A lone tryptophan lay among the strands of this binding site, in the company of valines, phenylalanines, methionines and a few charged side chains. The site belonged to our target, a glyoxalase from Actinomycetes.

Here is the target sequence: MERVLGVGGYVQRAADPAALTAWYRDCLGLDADDDGLWRQQTGPTVFAAFDSGNDHFGSRSQGTMLGFRVRDLDAVPDQLSAEGADVTGETQDMAGVGRFGRVTDPEGNRVELWQPA

And here is the starting design, a 63-residue minibinder: GDEELRELERLFRENEEQAKEQGYDVTFTYDPDKGKLYIASNKNLPPDIVSAGFILVLQYLEQ

Here is the predicted structure of the unmutated complex.
């Protein structure tokens, strides 16, 4: 049985793709090269399906939600503020797992941030 | 082994208690014979609570 090896890409629609790409680069440090290739650091990835009635993704039009690993979740608000981005959001501390936070990108997509324990 | 499974279950209970403080009644159950995580709740869960269950199982399996 052939099996997928991992996630090789994430692509999404945007009203302003160039501005959205710059936001992820400047606010979250997503260091993709000029061809859009991002060599992410190794680590676990959660894949889970949620019921279609679940509205915790911020908007029902958002069918998927990105979760990024970060080294220092507490540093992210300053990075966002420097770019004029929304810095509001509660963090959750999960025993044995780490800390989670959330941010909304300029297109209204909710993004989760995970600082592993 | 048995020590790792007990630690997984301890962390499940702790995370369930933390979720309850946030207003979510969740139960995590892992069946090591089937290799399946079961997450039960009476309402829609935020992604971080669901992710915590998967991450704990992954940590258990990688020991």
């Amino acid at each position: 049985m052939e099996r997928v090896l991992g996630v090789g890409g994430y692509v999404q629609r945007a009203a302003d793709p160039a501005a959205l790409t710059a936001w992820y680069r400047d606010c979250l440090g997503l260091d993709a090269d000029d061809d859009g290739l991002w060599r992410q650091q190794t680590g676990p990835t959660v894949f889970a399906a949620f019921d279609s009635g679940n509205d915790h993704f911020g908007s029902r039009s958002q069918g998927t939600m990105l979760g990024f690993r970060v080294r220092d979740l507490d540093a992210v608000p300053d990075q966002l503020s420097a770019e004029g981005a929304d810095v509001t959001g509660e963090t959750q501390d999960m025993a044995g797992v780490g800390r989670f936070g959330r941010v909304t990108d300029p297109e209204g997509n909710r993004v989760e941030l995970w600082q592993p324990a | 082994g048995d020590e790792e499974l007990r630690e997984l279950e301890r962390l499940f209970r702790e995370n369930e208690e933390q979720a309850k403080e946030q207003g979510y009644d969740v139960t995590f159950t892992y069946d090591p014979d089937k290799g399946k995580l079961y997450i039960a709740s009476n309402k829609n869960l935020p992604p971080d609570i669901v992710s915590a269950g998967f991450i704990l199982v992954l940590q258990y399996l990688e020991q």

All the structures and binding outcomes were computed, and none was measured.

At the outset, the binder's first helix lay against target D93, A95 and G96. Its loops met target G53, N54 and H56, and its second helix crossed a largely nonpolar surface that included target V46, V97, F100 and that tryptophan, W114. Each mutant was made by replacing residues in the best binder so far, which I'll call the template, and was compared with it.

## Mutant 1: F54I

In silico, F54I raised the predicted affinity for the target. The phenylalanine, on the second helix, had rested against target V46 and A48. Isoleucine kept only V46, while binder A52 picked up target M94. Perhaps the smaller side chain let the helix settle more comfortably. This mutant became the template.

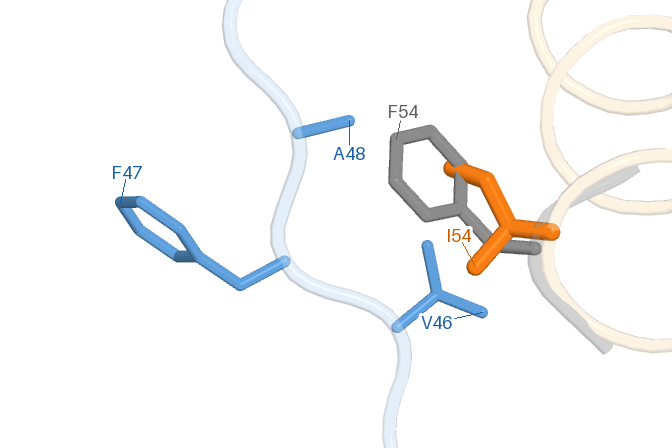
F54I beside target V46, F47 and A48, with the old side chain in gray, the new one in orange and target residues in blue. The close-ups each come from a single predicted structure, whose polar contacts are dashed; some don't hold up in repeat predictions, and the text doesn't count them.

## Mutant 2: L45A

L45A was expected to leave the complex about as strong as before. This loop residue hydrogen-bonded to target N54 through its backbone, which alanine could do just as well, so the leucine side chain apparently added little. Binder S51 shifted from target F100 to V46. The template kept its leucine.

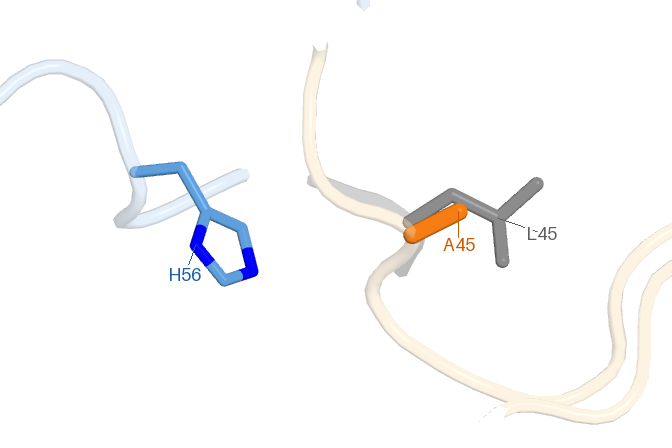
L45A, shown with target H56.

## Mutant 3: E3A/Q18I

The prediction for E3A/Q18I was enhanced affinity. Both positions lay on the first helix, where residue 3 had no stable contact with the target before or after. Binder Q18 had hydrogen-bonded to the backbone of target D93 and A95, whereas isoleucine nestled against M94 and A95. Binder N15 also gained packing on those two, and binder Q22 reached target Q92, although binder D48 lost target M94.

Nonpolar packing plausibly repaid the lost hydrogen bonds, but neither replacement was tried alone, so neither can take the credit. Both went into the template.

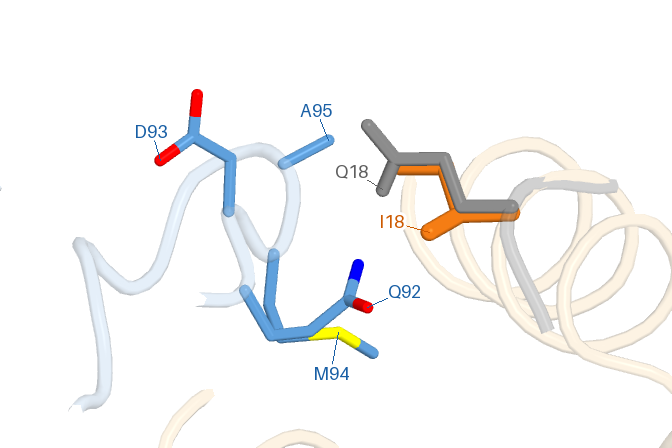
Q18I with target Q92, D93, M94 and A95.

## Mutant 4: V50Y

Against the target, V50Y made for an essentially unchanged binder in the prediction. Valine on the second helix had touched target F50, and tyrosine extended to A48 as well. Binder I49 gained target M94, while binder S51 lost target F100. These changes may have cancelled out, and the template stayed as it was.

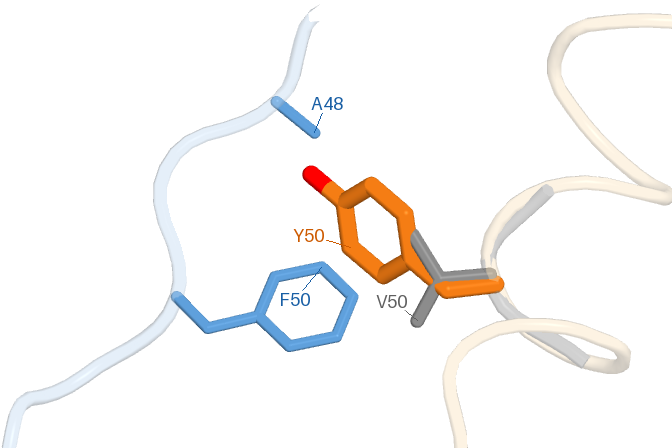
V50Y beside target A48 and F50.

## Mutant 5: I55N

I55N yielded a binder predicted to grip the target far less firmly than the template did. Isoleucine on the second helix had sat against target V46, V97 and W114. The mutant could not be placed reliably, so we have no new contacts to inspect. My inference is that a polar amide was a poor substitute for a well-fitting hydrocarbon in this greasy patch. Isoleucine stayed.

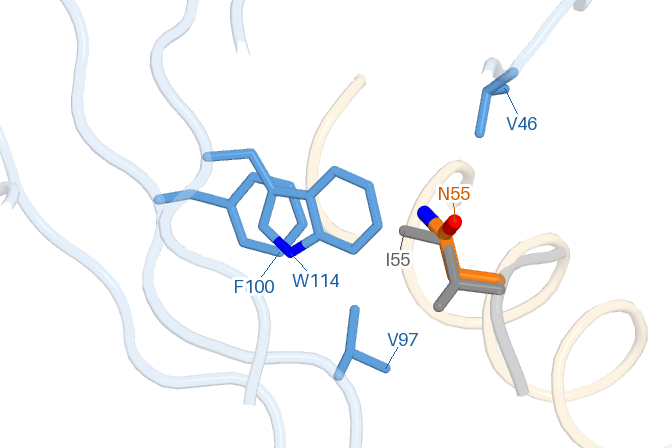
I55N with target V46, V97, F100 and W114.

## Mutant 6: I49R

In silico, I49R sharply lowered the predicted affinity. This second-helix isoleucine had only grazed target M94. Arginine packed against M94 and Q92 and hydrogen-bonded to the latter, but binder I18, Q22 and Y24 lost their packing on target M94, Q92 and H56, respectively. The long, charged side chain seems to have made its contacts at the expense of other residues, and it was dropped.

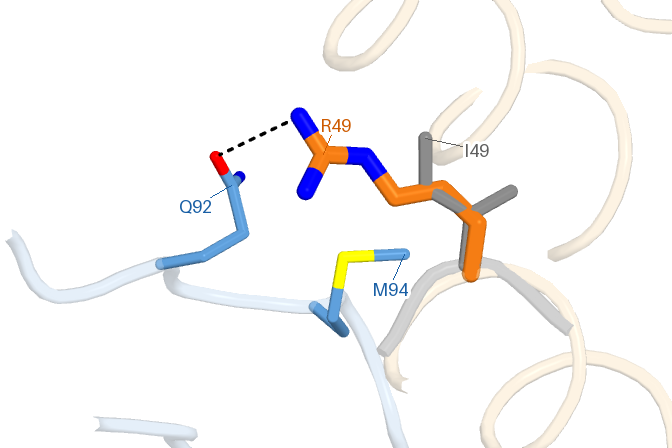
I49R beside target Q92 and M94.

## Mutant 7: L56F

L56F was expected to weaken the complex greatly. Leucine on the second helix had lain against target G96 and V97, and with phenylalanine no trustworthy arrangement of the complex emerged. Both side chains are hydrophobic, so I suspect shape: a rigid ring may not fit so close to the target's backbone. The template kept leucine.

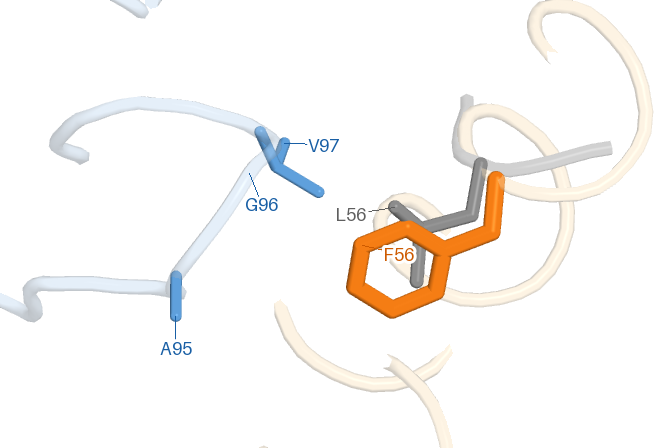
L56F with target A95, G96 and V97.

## Mutant 8: P46N

The computed verdict on P46N was reduced affinity. The loop proline had leaned on target H56, whereas asparagine merely brushed H56 and R102. Binder N44 lost its backbone hydrogen bond to that histidine, binder Y24 traded packing on it for a hydrogen bond, and binder Q22 lost target Q92. Proline restricts the backbone and may have held this loop in shape. It was retained.

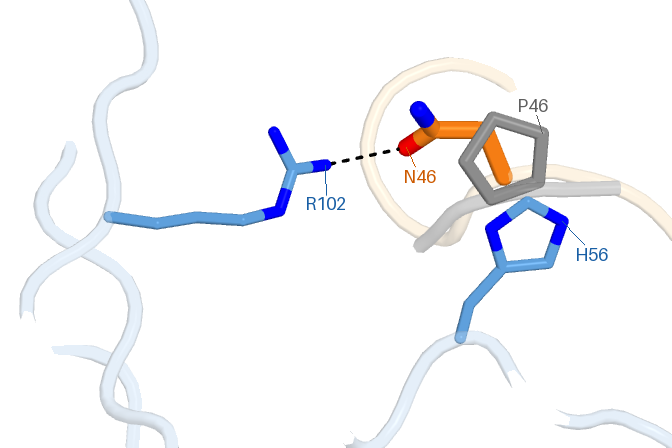
P46N beside target H56 and R102.

## Mutant 9: Q22H

Against the target, Q22H made for a binder modelled as neither better nor worse. On the first helix, histidine preserved glutamine's packing against target Q92 and added a hydrogen bond to it. Such a bond has to compete with water, which may explain why it bought nothing evident. The replacement was not adopted.

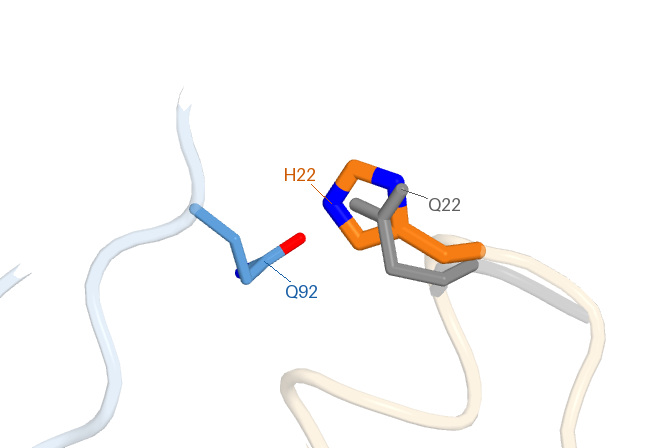
Q22H, shown with target Q92.

## Mutant 10: S51M

S51M yielded a binder expected to hold on about as firmly as the template. Serine on the second helix had contacted target F100, and methionine reached both F100 and V46. There was evidently room for a longer side chain, though the contacts don't explain why the extra packing brought no gain. Serine stayed.

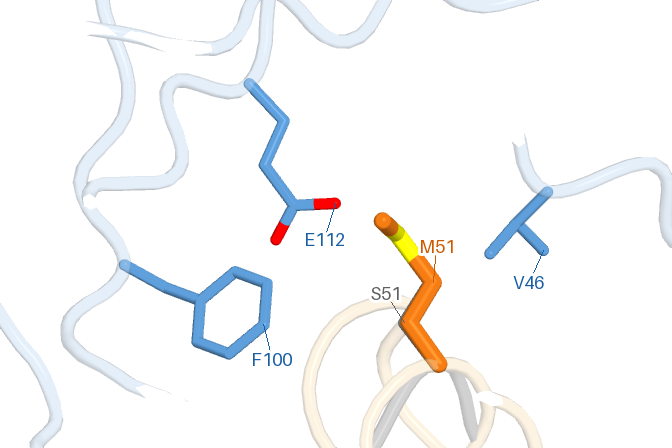
S51M with target V46, F100 and E112.

## Mutant 11: L11E

In silico, L11E lowered the expected affinity. Leucine on the first helix had covered target A95, while glutamate left it and scarcely reached G96. An alanine and a glycine offer a carboxylate no countercharge, so the binder probably gave up nonpolar contact for nothing in return. The template was unchanged.

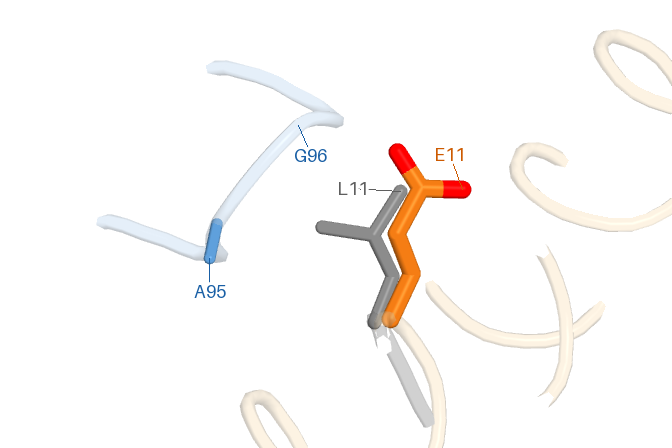
L11E beside target A95 and G96.

## Mutant 12: A52N

A52N was predicted to weaken the complex severely. Alanine's methyl group, on the second helix, had been tucked against target M94 and V97. No dependable binding position was found for the mutant. Asparagine was probably too large, too polar or both for that space, and alanine remained.

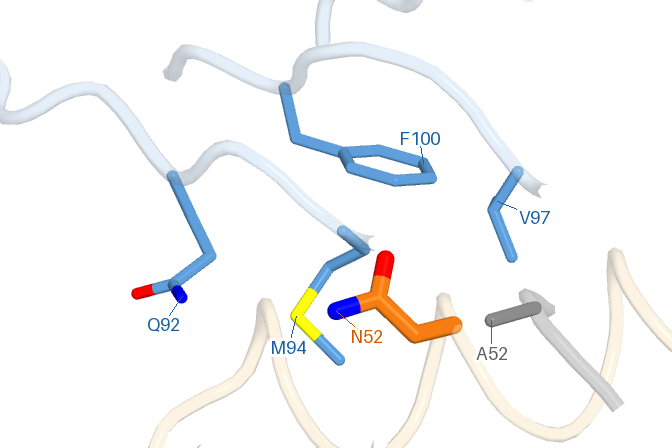
A52N with target Q92, M94, V97 and F100.

## Mutant 13: E14V

The prediction for E14V was affinity-neutral. Glutamate and valine both rested on target A95 from the first helix, which suggests that this contact needed some carbon surface and had little use for the charge. The template kept glutamate.

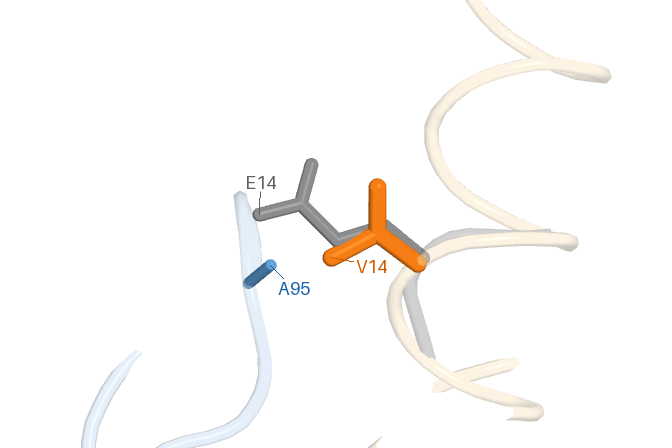
E14V, shown with target A95.

## Mutant 14: E14M/N15V

Against the target, E14M/N15V made for a far worse predicted binder. On the first helix, methionine maintained glutamate's contact with target A95. Binder N15 had packed against target M94 and A95 and hydrogen-bonded to the A95 backbone; valine lost the bond and hardly touched either residue. Elsewhere, binder D48 gained target M94, binder S51 gained target V46, and binder Q22 lost target Q92.

Since position 14 had already tolerated valine, I suspect the loss of the asparagine, but N15V was not tested alone. Neither replacement was kept.

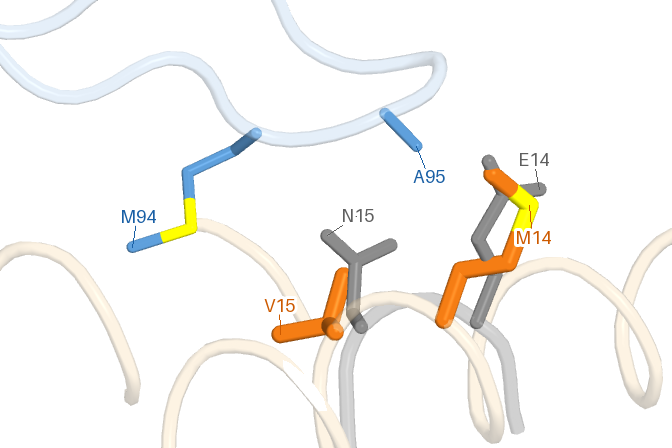
E14M/N15V beside target M94 and A95.

## Mutant 15: Q59K

Q59K yielded a binder with much the same computed grip as the template. Near the end of the second helix, glutamine and lysine each hydrogen-bonded to the backbone of target G96. Either donor apparently served, and glutamine stayed in place.

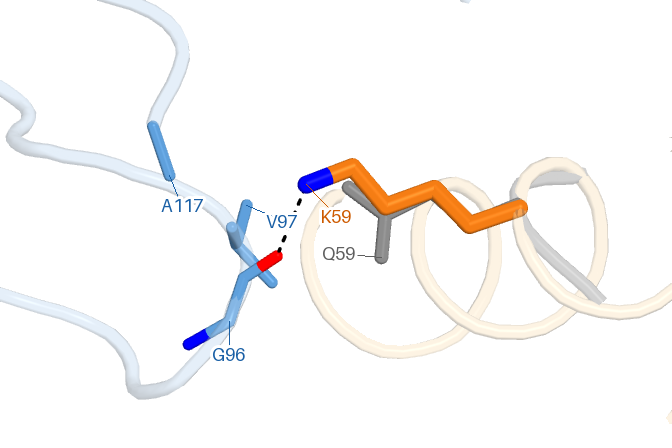
Q59K with target G96, V97 and A117.

## Mutant 16: D48Y

In silico, D48Y raised the predicted affinity. Aspartate, early in the second helix, had packed against target Q92 and F100 and formed a salt bridge with target R102, but it also sat near the negative charge of target E112. Tyrosine gave up the salt bridge, kept the packing and added target M94, while binder S51 gained target V46.

Relief from repulsion and a broader packing surface probably outweighed the lost ion pair, which is a reason to judge a salt bridge together with its neighbors. This mutant became the template.

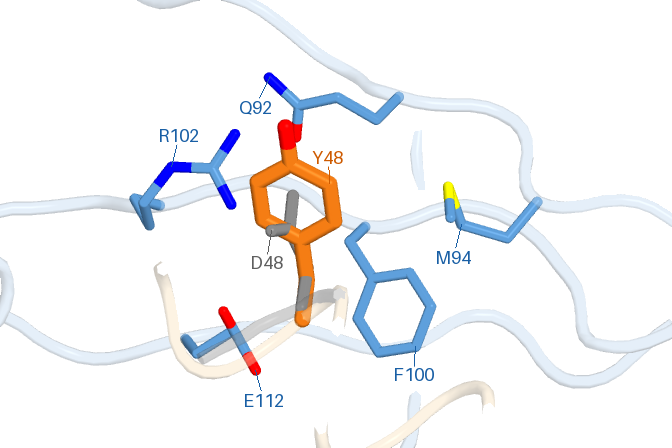
D48Y among target Q92, M94, F100, R102 and E112.

## Mutant 17: P46S

P46S was expected to weaken the complex. Serine lay against target H56 as proline had, so the contacts don't account for the result. With asparagine also unfavorable here, a role for proline in stiffening the loop seemed more likely. The template retained it.

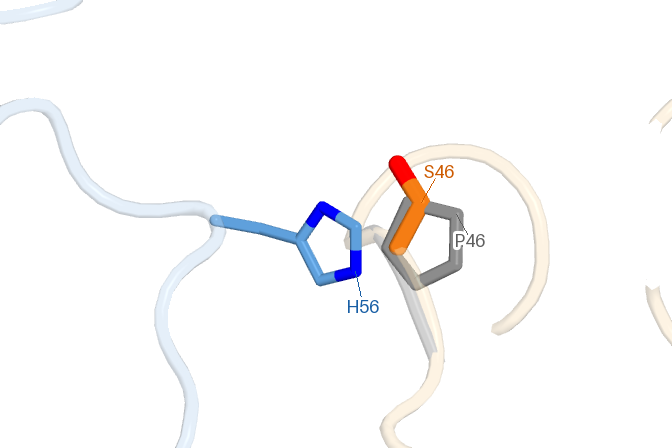
P46S, shown with target H56.

## Mutant 18: N44F

The computed verdict on N44F was little change in affinity. In the binder's loop, phenylalanine lost asparagine's hydrogen bond to the backbone of target G53 and packed against target D51, G53 and, as before, N54. Its own backbone bond to target H56 survived, while binder S51 lost target V46. Added packing may have balanced the losses. The replacement was not carried forward.

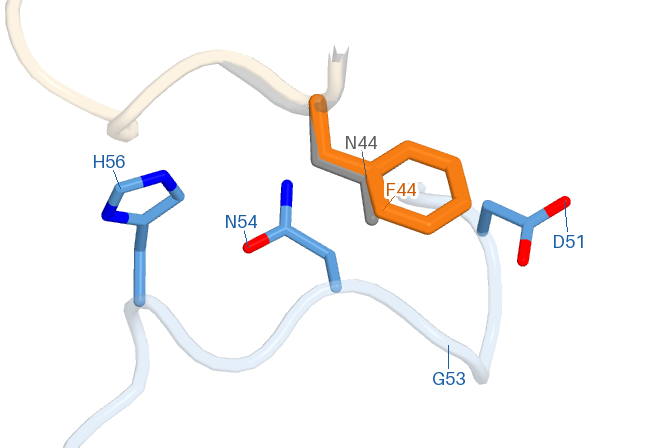
N44F with target D51, G53, N54 and H56.

## Mutant 19: I55W

I55W yielded a binder predicted to grip less firmly than the template. Tryptophan kept isoleucine's contacts with target V97 and W114 but exchanged target V46 for P44, and binder Q59 lost its hydrogen bond to the target's G96 backbone. Taken with I55N, this suggests that the patch was selective for size as well as nonpolar character. Isoleucine stayed.

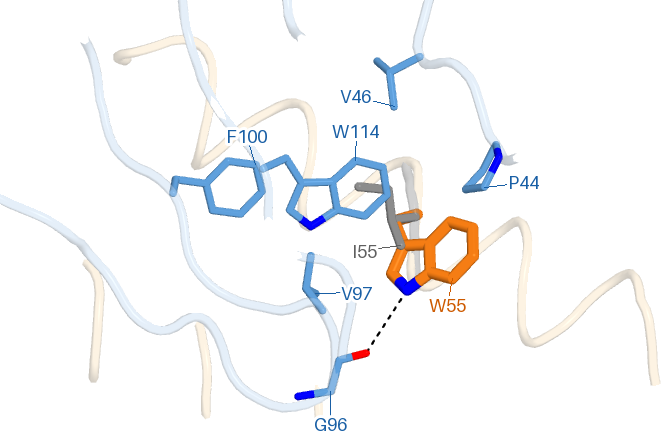
I55W among target P44, V46, G96, V97, F100 and W114.

## What the predictions favored

The best design overall was mutant 16, carrying E3A/Q18I/D48Y/F54I. It was predicted to bind far better than the starting design, and its interface was modelled with confidence.

Here is its sequence: GDAELRELERLFRENEEIAKEQGYDVTFTYDPDKGKLYIASNKNLPPYIVSAGIILVLQYLEQ

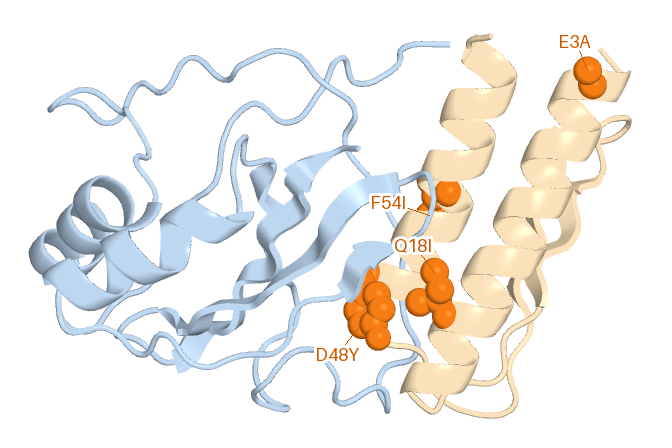
The whole final complex, with the target in pale blue, the binder in pale orange and the side chains of E3A/Q18I/D48Y/F54I as orange spheres.

So what did this target want from a binder? On the second helix, the predictions favored closely fitted nonpolar side chains: a small A52 against target M94 and V97, an aliphatic L56 against target V97, and a medium-sized I55 against target V46, V97 and W114. They preferred isoleucine to phenylalanine at binder position 54, and tyrosine to aspartate at 48, where the target presented both charges.

On the first helix, they favored covering target M94 and A95, with nonpolar L11 and I18 and with N15 hydrogen-bonding to the target's backbone, although the evidence for I18 and N15 came from paired replacements. In the binder's loop, they favored proline at 46, beside target H56. Binder positions 14, 22, 44, 45, 50, 51 and 59 each accepted an alternative without evident gain or loss.

The things to avoid, by these predictions, were asparagine at binder positions 52 and 55, large rings at 55 and 56, glutamate at 11, arginine at 49 and a more flexible residue at 46.